Scientist: The target is an ESAT-6-like protein from Clostridium: MADKIRLTVSEIDHTASVFAKNGQDIENVLKALTNEKNKLVSSWEGDAAKAFSSEFDQFAPQVTQFAKLVEQIGQQLKSASKTMQDTDAKVASALHR

The starting antibody Fv, with heavy (HC) and light (LC) chains each numbered sequentially, is: VH: EVQLQQSGTVLARPGASVKMSCEASGYTDDIYTAHWVKQRPGQGLEWIGAINTYNDQISYIQKFKGKAKLTAVTSTTSVYMELSSLTNEDSAVYYCTLGILPDNMEYWGQGTLVTVSA VL: EIVLTQSPVTLSVTPGDSVSLSCRASRDINIFLHWFQQTSHESPRLLIKYATTLESGIPSRFSGSGSGTDFTLSINSVETEDFGMYFCQQDLDDVSTFGGGTKLEIK

This is the structural model for those sequences.
């Protein structure tokens, strides 16, 4: 019983870390693609280049919002893991182990 | 709620080094970015550098390469900056600021005043 | 290093006025521009992130617009607590920079 609870907490903590790290990875991809877009349009001038650059930029807010949502899921999982650990400690104390 | 507490005022002589600290409370995860910002009296904000604990990347603006050294202790959510070879130009308030990735600079410390005088 | 140019340097207004502050980047930074307020002898405070997203706890009279190289911070009906310095900051690159600031002062 105690070993199953510990494994569950460990698995939740790992998943929380994966979500938090991937939140940053999503934003890093957007920054990398922004730099590639800038390289492209620096040698491609005119109205078409401006339109491409503007169209690329209009989706950026959605990507940053998603990146933060992914990180927030990680934080929620971390909070749930801590609550499980605190509850188990209280039960163990009440049983005078 | 996350709060940043910085170390106290430093009085230093030219040529010395100073190491200042910034400790977060209310945040215990090890995925964040911490930045250091300089502000001389009556002047604007000057970015010094940042440490990203996700990938252990440390970045400095050119002016502060070799001048500032950033370190972090993620187990206590603490960040440090060491300034070397102090001159009068280093007399300023130094802020630490922390962001829970992917966001940045959400939380600010109270600042550390450094005064360099002969 | 990406240069951010803020204008005007100083803006004198009466409470109740609406104002706009400009920040221009030396190259395209997408939406990776953030706005900070510094009043009196306090630490800076994040107002707007990613050019347009209001930070939690910031009054709705503040708003941000722009992308690419031209950005605007707007304050609808300035209140007395709004006077102080405003800075833009970019973090597209690993090396971040601040603008020179705009001082919002009472007329």

Colleague: Every structure and outcome here is a computed prediction, and none is a laboratory measurement.

Scientist: What does the first step, HC D29S + LC I31D, do?

Colleague: Predicted affinity is much lower, and the complex cannot be modelled reliably. HC D29 only grazes target Q75, whereas LC I31 rests against target A60, P61 and T64. Putting a charge on that largely nonpolar patch is plausibly costly, though the pair doesn't separate the effects.

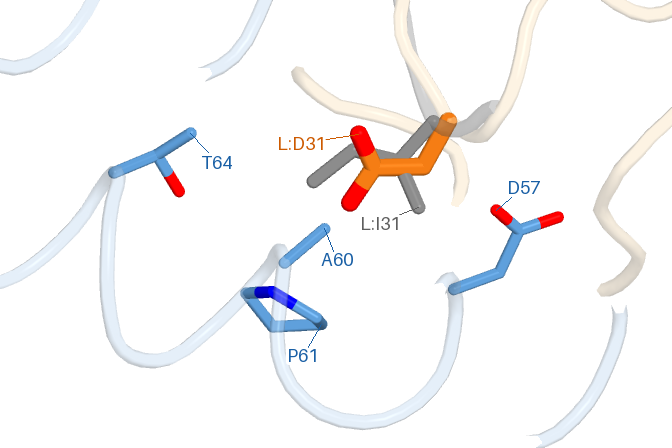
LC I31D is overlaid on the earlier pose near target D57, A60, P61 and T64, with the old side chain gray, the new orange and the target's residues blue. Throughout, dashed lines are the polar contacts of just the one model drawn; the discussion ignores those that don't recur across predictions.

Scientist: And HC L101W + P102H?

Colleague: They give much lower predicted affinity, with no dependable pose. HC L101 lies against target Q24, and HC P102 against target E27, K68 and E71. Neighboring aromatic rings may be hard to fit where this loop meets the helices.

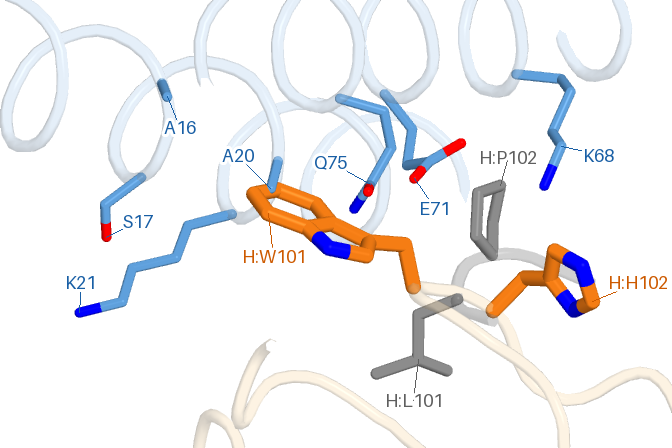
HC L101W + P102H is overlaid on the earlier pose near target A20, K21, K68, E71 and Q75.

Scientist: How about HC Y54D + P102N?

Colleague: Predicted affinity falls a long way, and the binder's placement becomes uncertain. HC Y54 covers target K21, Q24 and D25 and hydrogen-bonds to D25. Aspartate removes the ring and could repel D25, while asparagine trades the compact nonpolar surface of HC P102 for an amide.

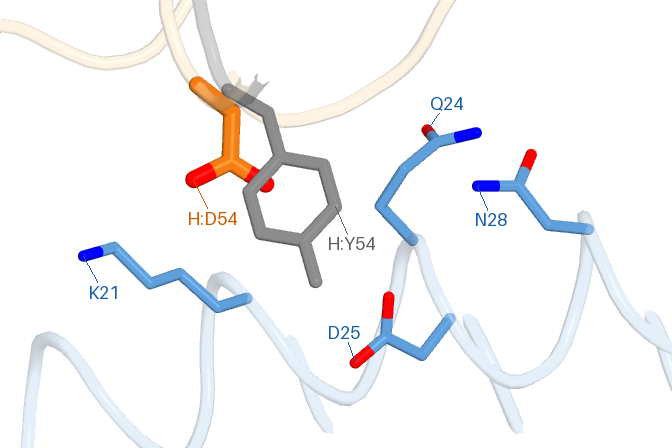
HC Y54D is overlaid on the earlier pose beside target K21, Q24, D25 and N28.

Scientist: What happens with HC L101K + P102S?

Colleague: Again predicted affinity is much lower, without a trustworthy structure. Both mutations make the loop more polar. The target residues it meets are polar too, but glutamine, glutamate and lysine have hydrocarbon stems, which leucine and proline may cover better.

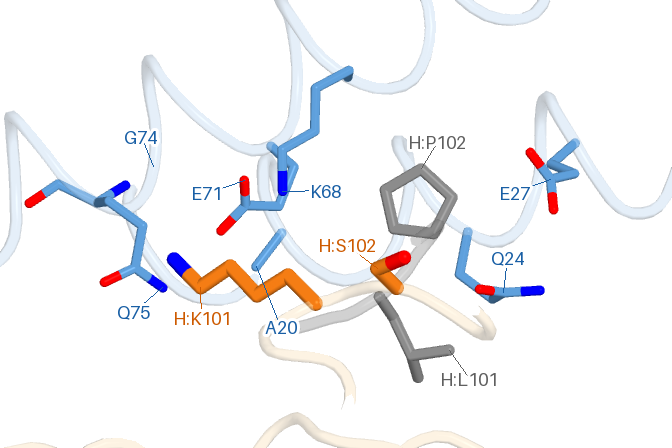
HC L101K + P102S is overlaid on the earlier pose near target Q24, E27, K68 and E71.

Scientist: Where does HC D29N + LC L92K leave us?

Colleague: With far lower predicted affinity and no settled binding mode. HC D29N neutralizes a residue that hardly reaches the target. LC L92 sits against target K31 and T34, so lysine there would bring like charges together, a possible cause. The starting design remains the current lead.

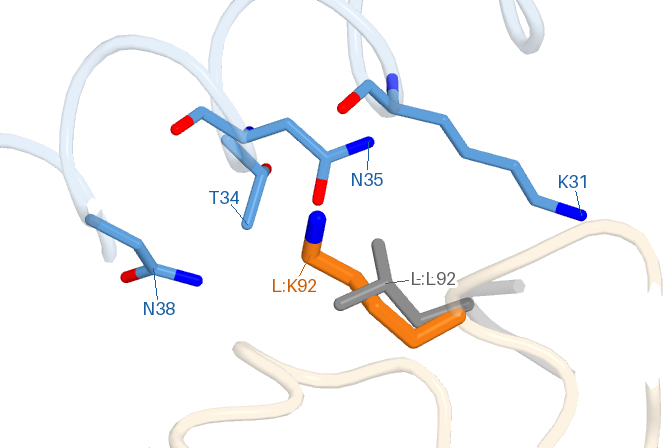
LC L92K is overlaid on the earlier pose by target K31, T34, N35 and N38.

Scientist: What about HC Y54H + LC Y50L?

Colleague: The pair has much lower predicted affinity and no reliable pose. Histidine offers a smaller, more polar ring at HC 54. LC Y50 contacts target E27 and T64 and hydrogen-bonds to E27, a bond leucine's side chain cannot make. Either change could be responsible.

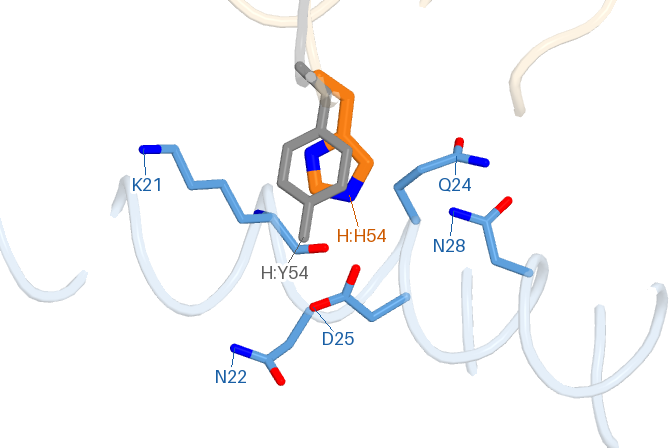
HC Y54H is overlaid on the earlier pose near target K21, Q24 and D25.

Scientist: And HC Y54F + LC N30S?

Colleague: Predicted affinity is higher, making this the current lead. HC F54 still covers target K21, Q24 and D25, without the hydrogen bond to D25. LC S30 keeps the asparagine's hydrogen bond to target D57 but lets go of T34. Those losses don't explain the gain, but they suggest the bonds to D25 and T34 are dispensable.

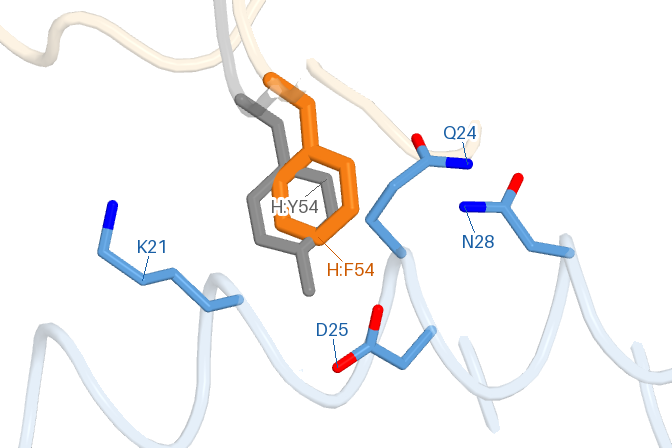
HC Y54F is shown with target K21, Q24, D25 and N28.

Scientist: What comes of HC P102E + LC F32Y?

Colleague: Much lower predicted affinity, and the pose is in doubt. In the current lead, HC P102 touches target E27, A67, K68 and E71, so a glutamate would face acidic neighbors despite the lysine. LC F32 nestles against target L30, K31 and T34, where an added hydroxyl may lack room or a partner.

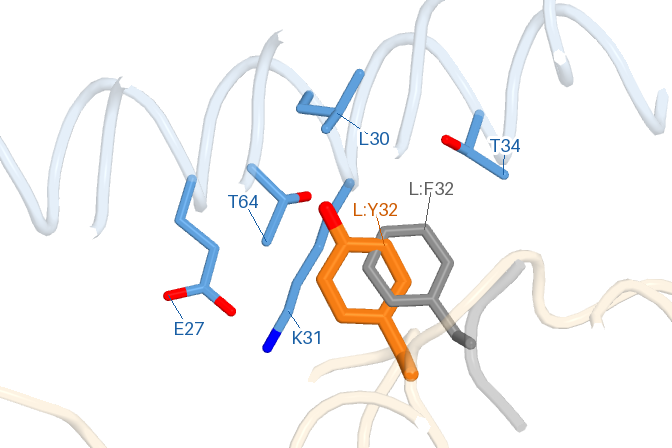
LC F32Y is shown among target E27, L30, K31, T34 and T64.

Scientist: How does LC D28N + Y50I fare?

Colleague: Its predicted affinity is lower. LC N28 keeps the contact and backbone hydrogen bond with target N38 and removes a like-charge pairing with D57, but gives up the salt bridge to K37. LC I50 still touches target T64 but loses E27, hydrogen bond included. Those polar interactions together seem to outweigh the relief near D57.

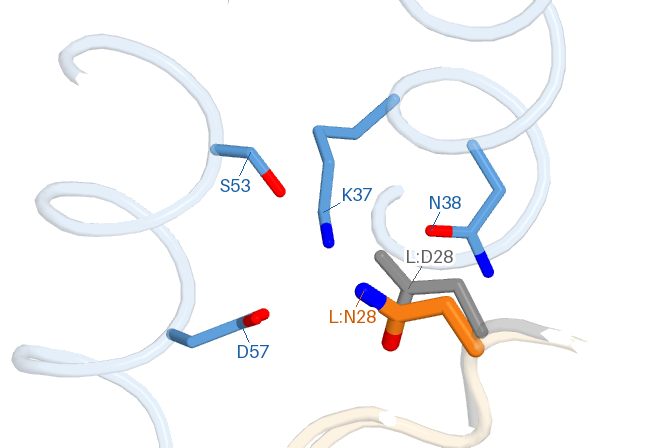
LC D28N is shown with target K37, N38, S53 and D57.

Scientist: And LC S30R + F32K?

Colleague: Predicted affinity drops sharply, with no credible placement on the target. Arginine could in principle pair with target D57, but it is much longer than the serine that bonds there. Lysine at LC 32 replaces a ring against target L30 with a positive charge near K31, which may suit that patch poorly.

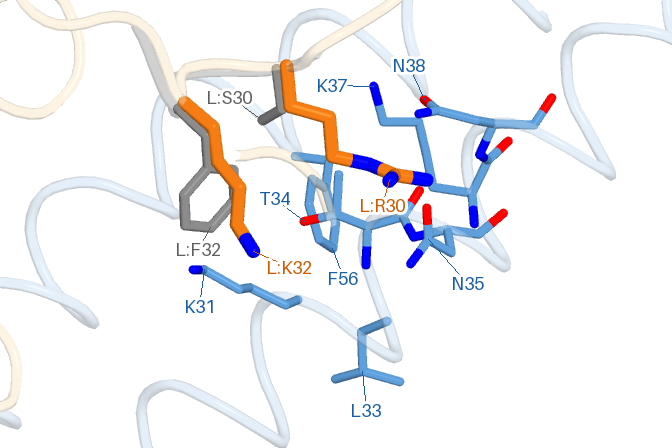
LC S30R + F32K is overlaid on the earlier pose near target K31, T34, K37 and N38.

Scientist: What does HC I31S + F54K give?

Colleague: Far lower predicted affinity and an unresolved pose. HC I31 leans on target A20 and K21, and HC F54 on K21, Q24 and D25. The mutations strip nonpolar cover from around K21 and add a positive charge beside it, which probably outweighs any attraction to D25.

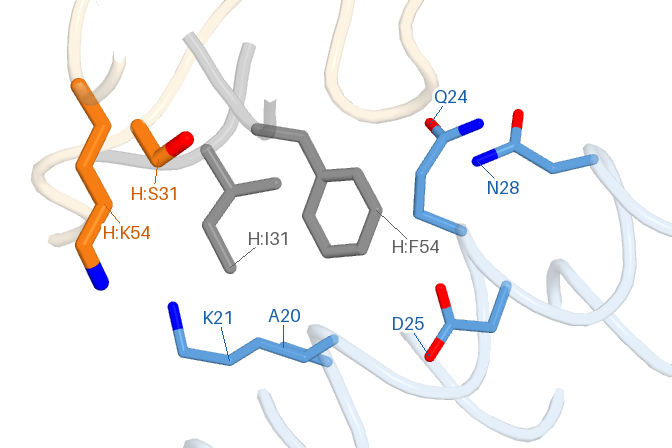
HC I31S + F54K is overlaid on the earlier pose near target A20, K21, Q24 and D25.

Scientist: What about HC P102L + D103G?

Colleague: This step lowers predicted affinity. HC L102 reaches target G23 and Q24, retains E27, A67 and E71, and gains a backbone hydrogen bond to E71. However, it leaves target K68, and glycine at HC 103 forfeits the salt bridge to that lysine, keeping no steady contact. LC K49 now lies near the like-charged K68, and HC L101 shifts from target Q24 to Q75. Losing the aspartate may cost more than the leucine brings.

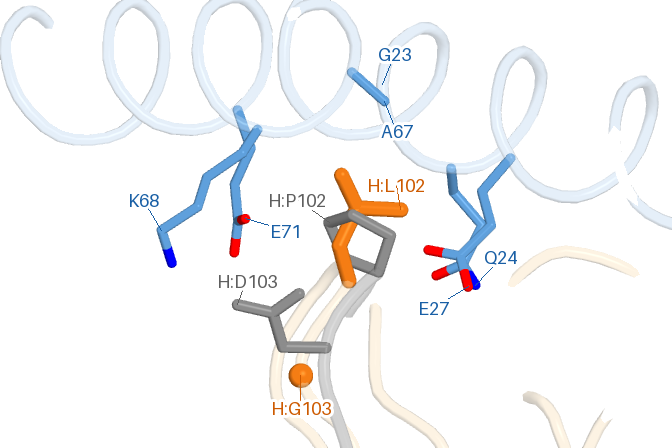
HC P102L + D103G is shown with target G23, Q24, E27, A67, K68 and E71.

Scientist: And HC D29F + P102L?

Colleague: Here predicted affinity is higher, and both mutations enter the current lead. HC D29 only brushed target A20 and K78, whereas phenylalanine spreads over A16, A20, Q75 and K78, where small alanines plausibly leave room for a ring. HC L102 touches target E27, A67 and K68 and again bonds to E71 through its backbone, which can donate a hydrogen bond as proline's cannot. HC D103 gains a salt bridge to target K31, although LC K49 again approaches K68 and HC L101 leaves Q24.

Scientist: How does that square with the previous step?

Colleague: Leucine at HC 102 is evidently compatible with a predicted gain. The difference could come from adding HC F29, keeping HC D103, or both.

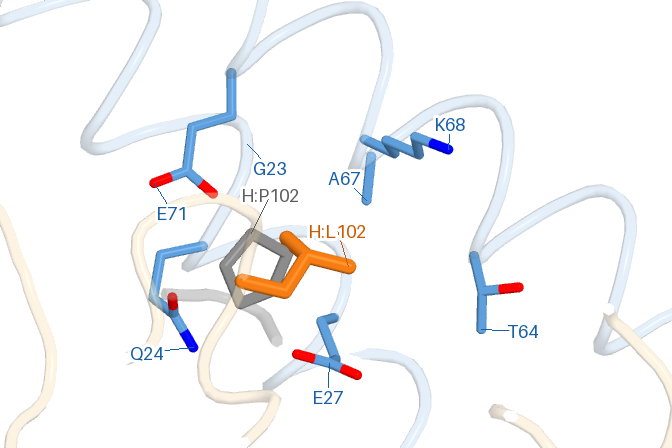
HC P102L is shown with target E27, A67, K68 and E71.

Scientist: What follows from HC I100D + LC Y50R?

Colleague: Predicted affinity is much lower, despite new salt bridges. HC I100 makes a backbone hydrogen bond to target Q75; aspartate loses it and pairs with K68, but sits near the acidic E71. LC R50 still touches target T64 and swaps tyrosine's hydrogen bond and ring contact with E27 for a salt bridge. Elsewhere, HC D103 switches from target K31 to K68, HC L101 regains Q24, and HC F29 loses A16. The charge pairs apparently don't repay the lost fit and the cost of shedding water.

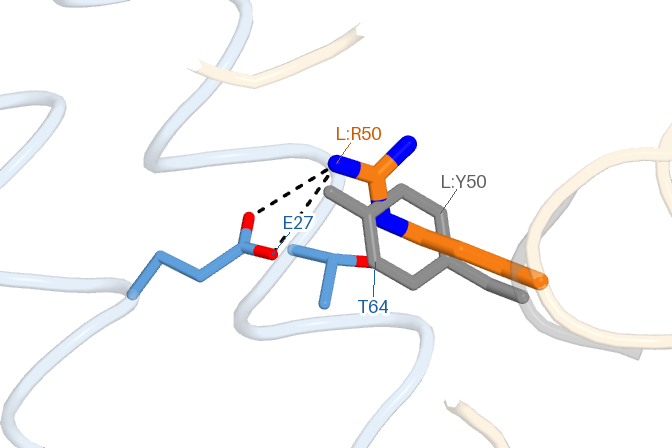
LC Y50R is shown with target E27 and T64.

Scientist: How about LC Y50G + L92N?

Colleague: The result is much lower predicted affinity, with no convincing pose. Glycine removes the whole side chain that meets target E27 and T64, and asparagine puts an amide where leucine covers target K31 and T34. Both plausibly weaken the light chain's hold.

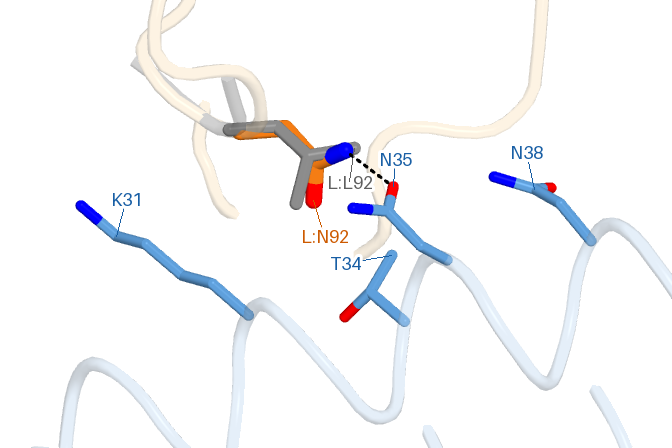
LC L92N is shown beside target K31, T34, N35 and N38.

Scientist: And HC I31L + F54Y?

Colleague: Predicted affinity is higher, so this becomes the current lead. HC L31 keeps target K21 and exchanges A20 for S17. The restored HC Y54 sits differently from the original: it covers target A20, K21, Q24 and E71, and hydrogen-bonds to E71 instead of D25. HC D103 trades its salt bridge with target K31 for a hydrogen bond to Q24, while LC D91 comes near the like-charged E27. Tyrosine's value may depend on its surroundings, though its share can't be separated from the leucine's.

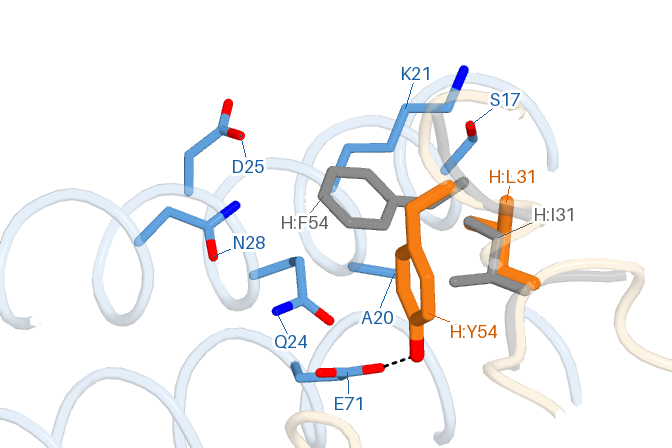
HC I31L + F54Y is shown with target S17, A20, K21, Q24, D25 and E71.

Scientist: What does LC D28T + S30T do?

Colleague: It brings lower predicted affinity. LC T28 retains target N38 but loses the K37 salt bridge, as asparagine did. LC T30 touches target D57 without serine's hydrogen bond. LC S67 also loses its bond to D57, and HC Y27 its packing against target Q75. The thinner polar network around K37 and D57 is a likely cause.

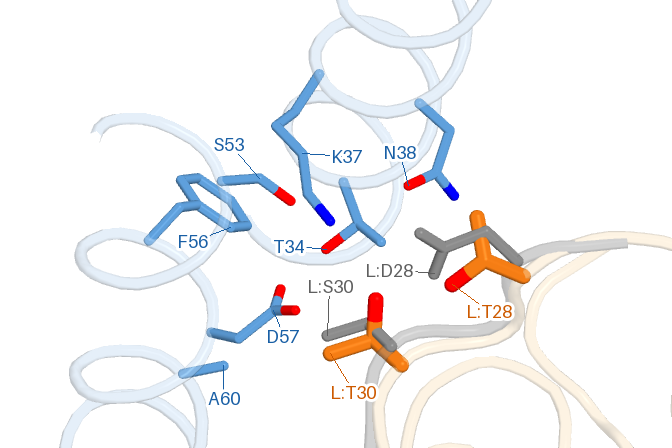
LC D28T + S30T is shown with target T34, K37, N38 and D57.

Scientist: Which design comes out best overall?

Colleague: The one carrying HC D29F + I31L + P102L and LC N30S, with HC 54 back at tyrosine. Its predicted affinity is much higher than the starting design's, and its interface is modelled confidently.

Its sequences are: VH: EVQLQQSGTVLARPGASVKMSCEASGYTFDLYTAHWVKQRPGQGLEWIGAINTYNDQISYIQKFKGKAKLTAVTSTTSVYMELSSLTNEDSAVYYCTLGILLDNMEYWGQGTLVTVSA VL: EIVLTQSPVTLSVTPGDSVSLSCRASRDISIFLHWFQQTSHESPRLLIKYATTLESGIPSRFSGSGSGTDFTLSINSVETEDFGMYFCQQDLDDVSTFGGGTKLEIK

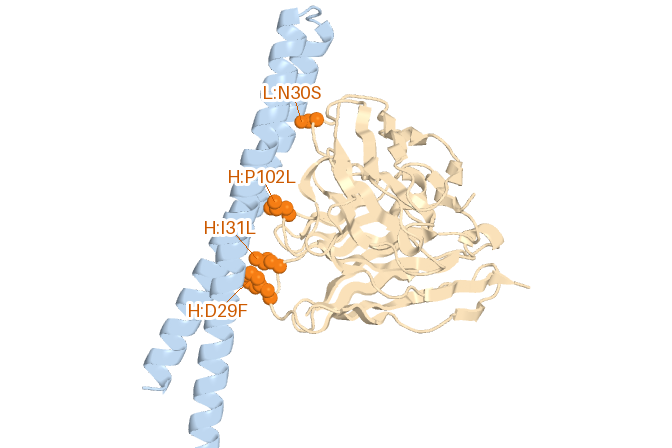
The final complex is shown with the target pale blue, the binder pale orange and side chains that differ from the start as orange spheres.

Scientist: So what does this target want from a binder?

Colleague: The predictions favor nonpolar and aromatic side chains lying across its helices, with well-placed polar bonds. On the heavy chain, that means phenylalanine at HC 29 over target A16 and A20, leucine at HC 31 beside K21, and a six-membered ring at HC 54, with tyrosine able to reach E71. They favor uncharged residues at HC 100 to 102, including leucine at 102 with its backbone bond to target E71, and keeping HC D103.

On the light chain, they favor nonpolar LC I31 against target A60 and P61, and LC F32 and L92 around target K31 and T34. The polar anchors are LC Y50 to target E27, LC D28 to K37, and a small hydrogen-bond donor at LC 30 to D57.

They disfavor replacing those nonpolar contacts with charged or small polar residues, crowding HC 101 and 102 with rings, and dropping the anchors, even where an opposite charge on the target looks inviting. Because every step pairs mutations, these position-by-position preferences remain inferences.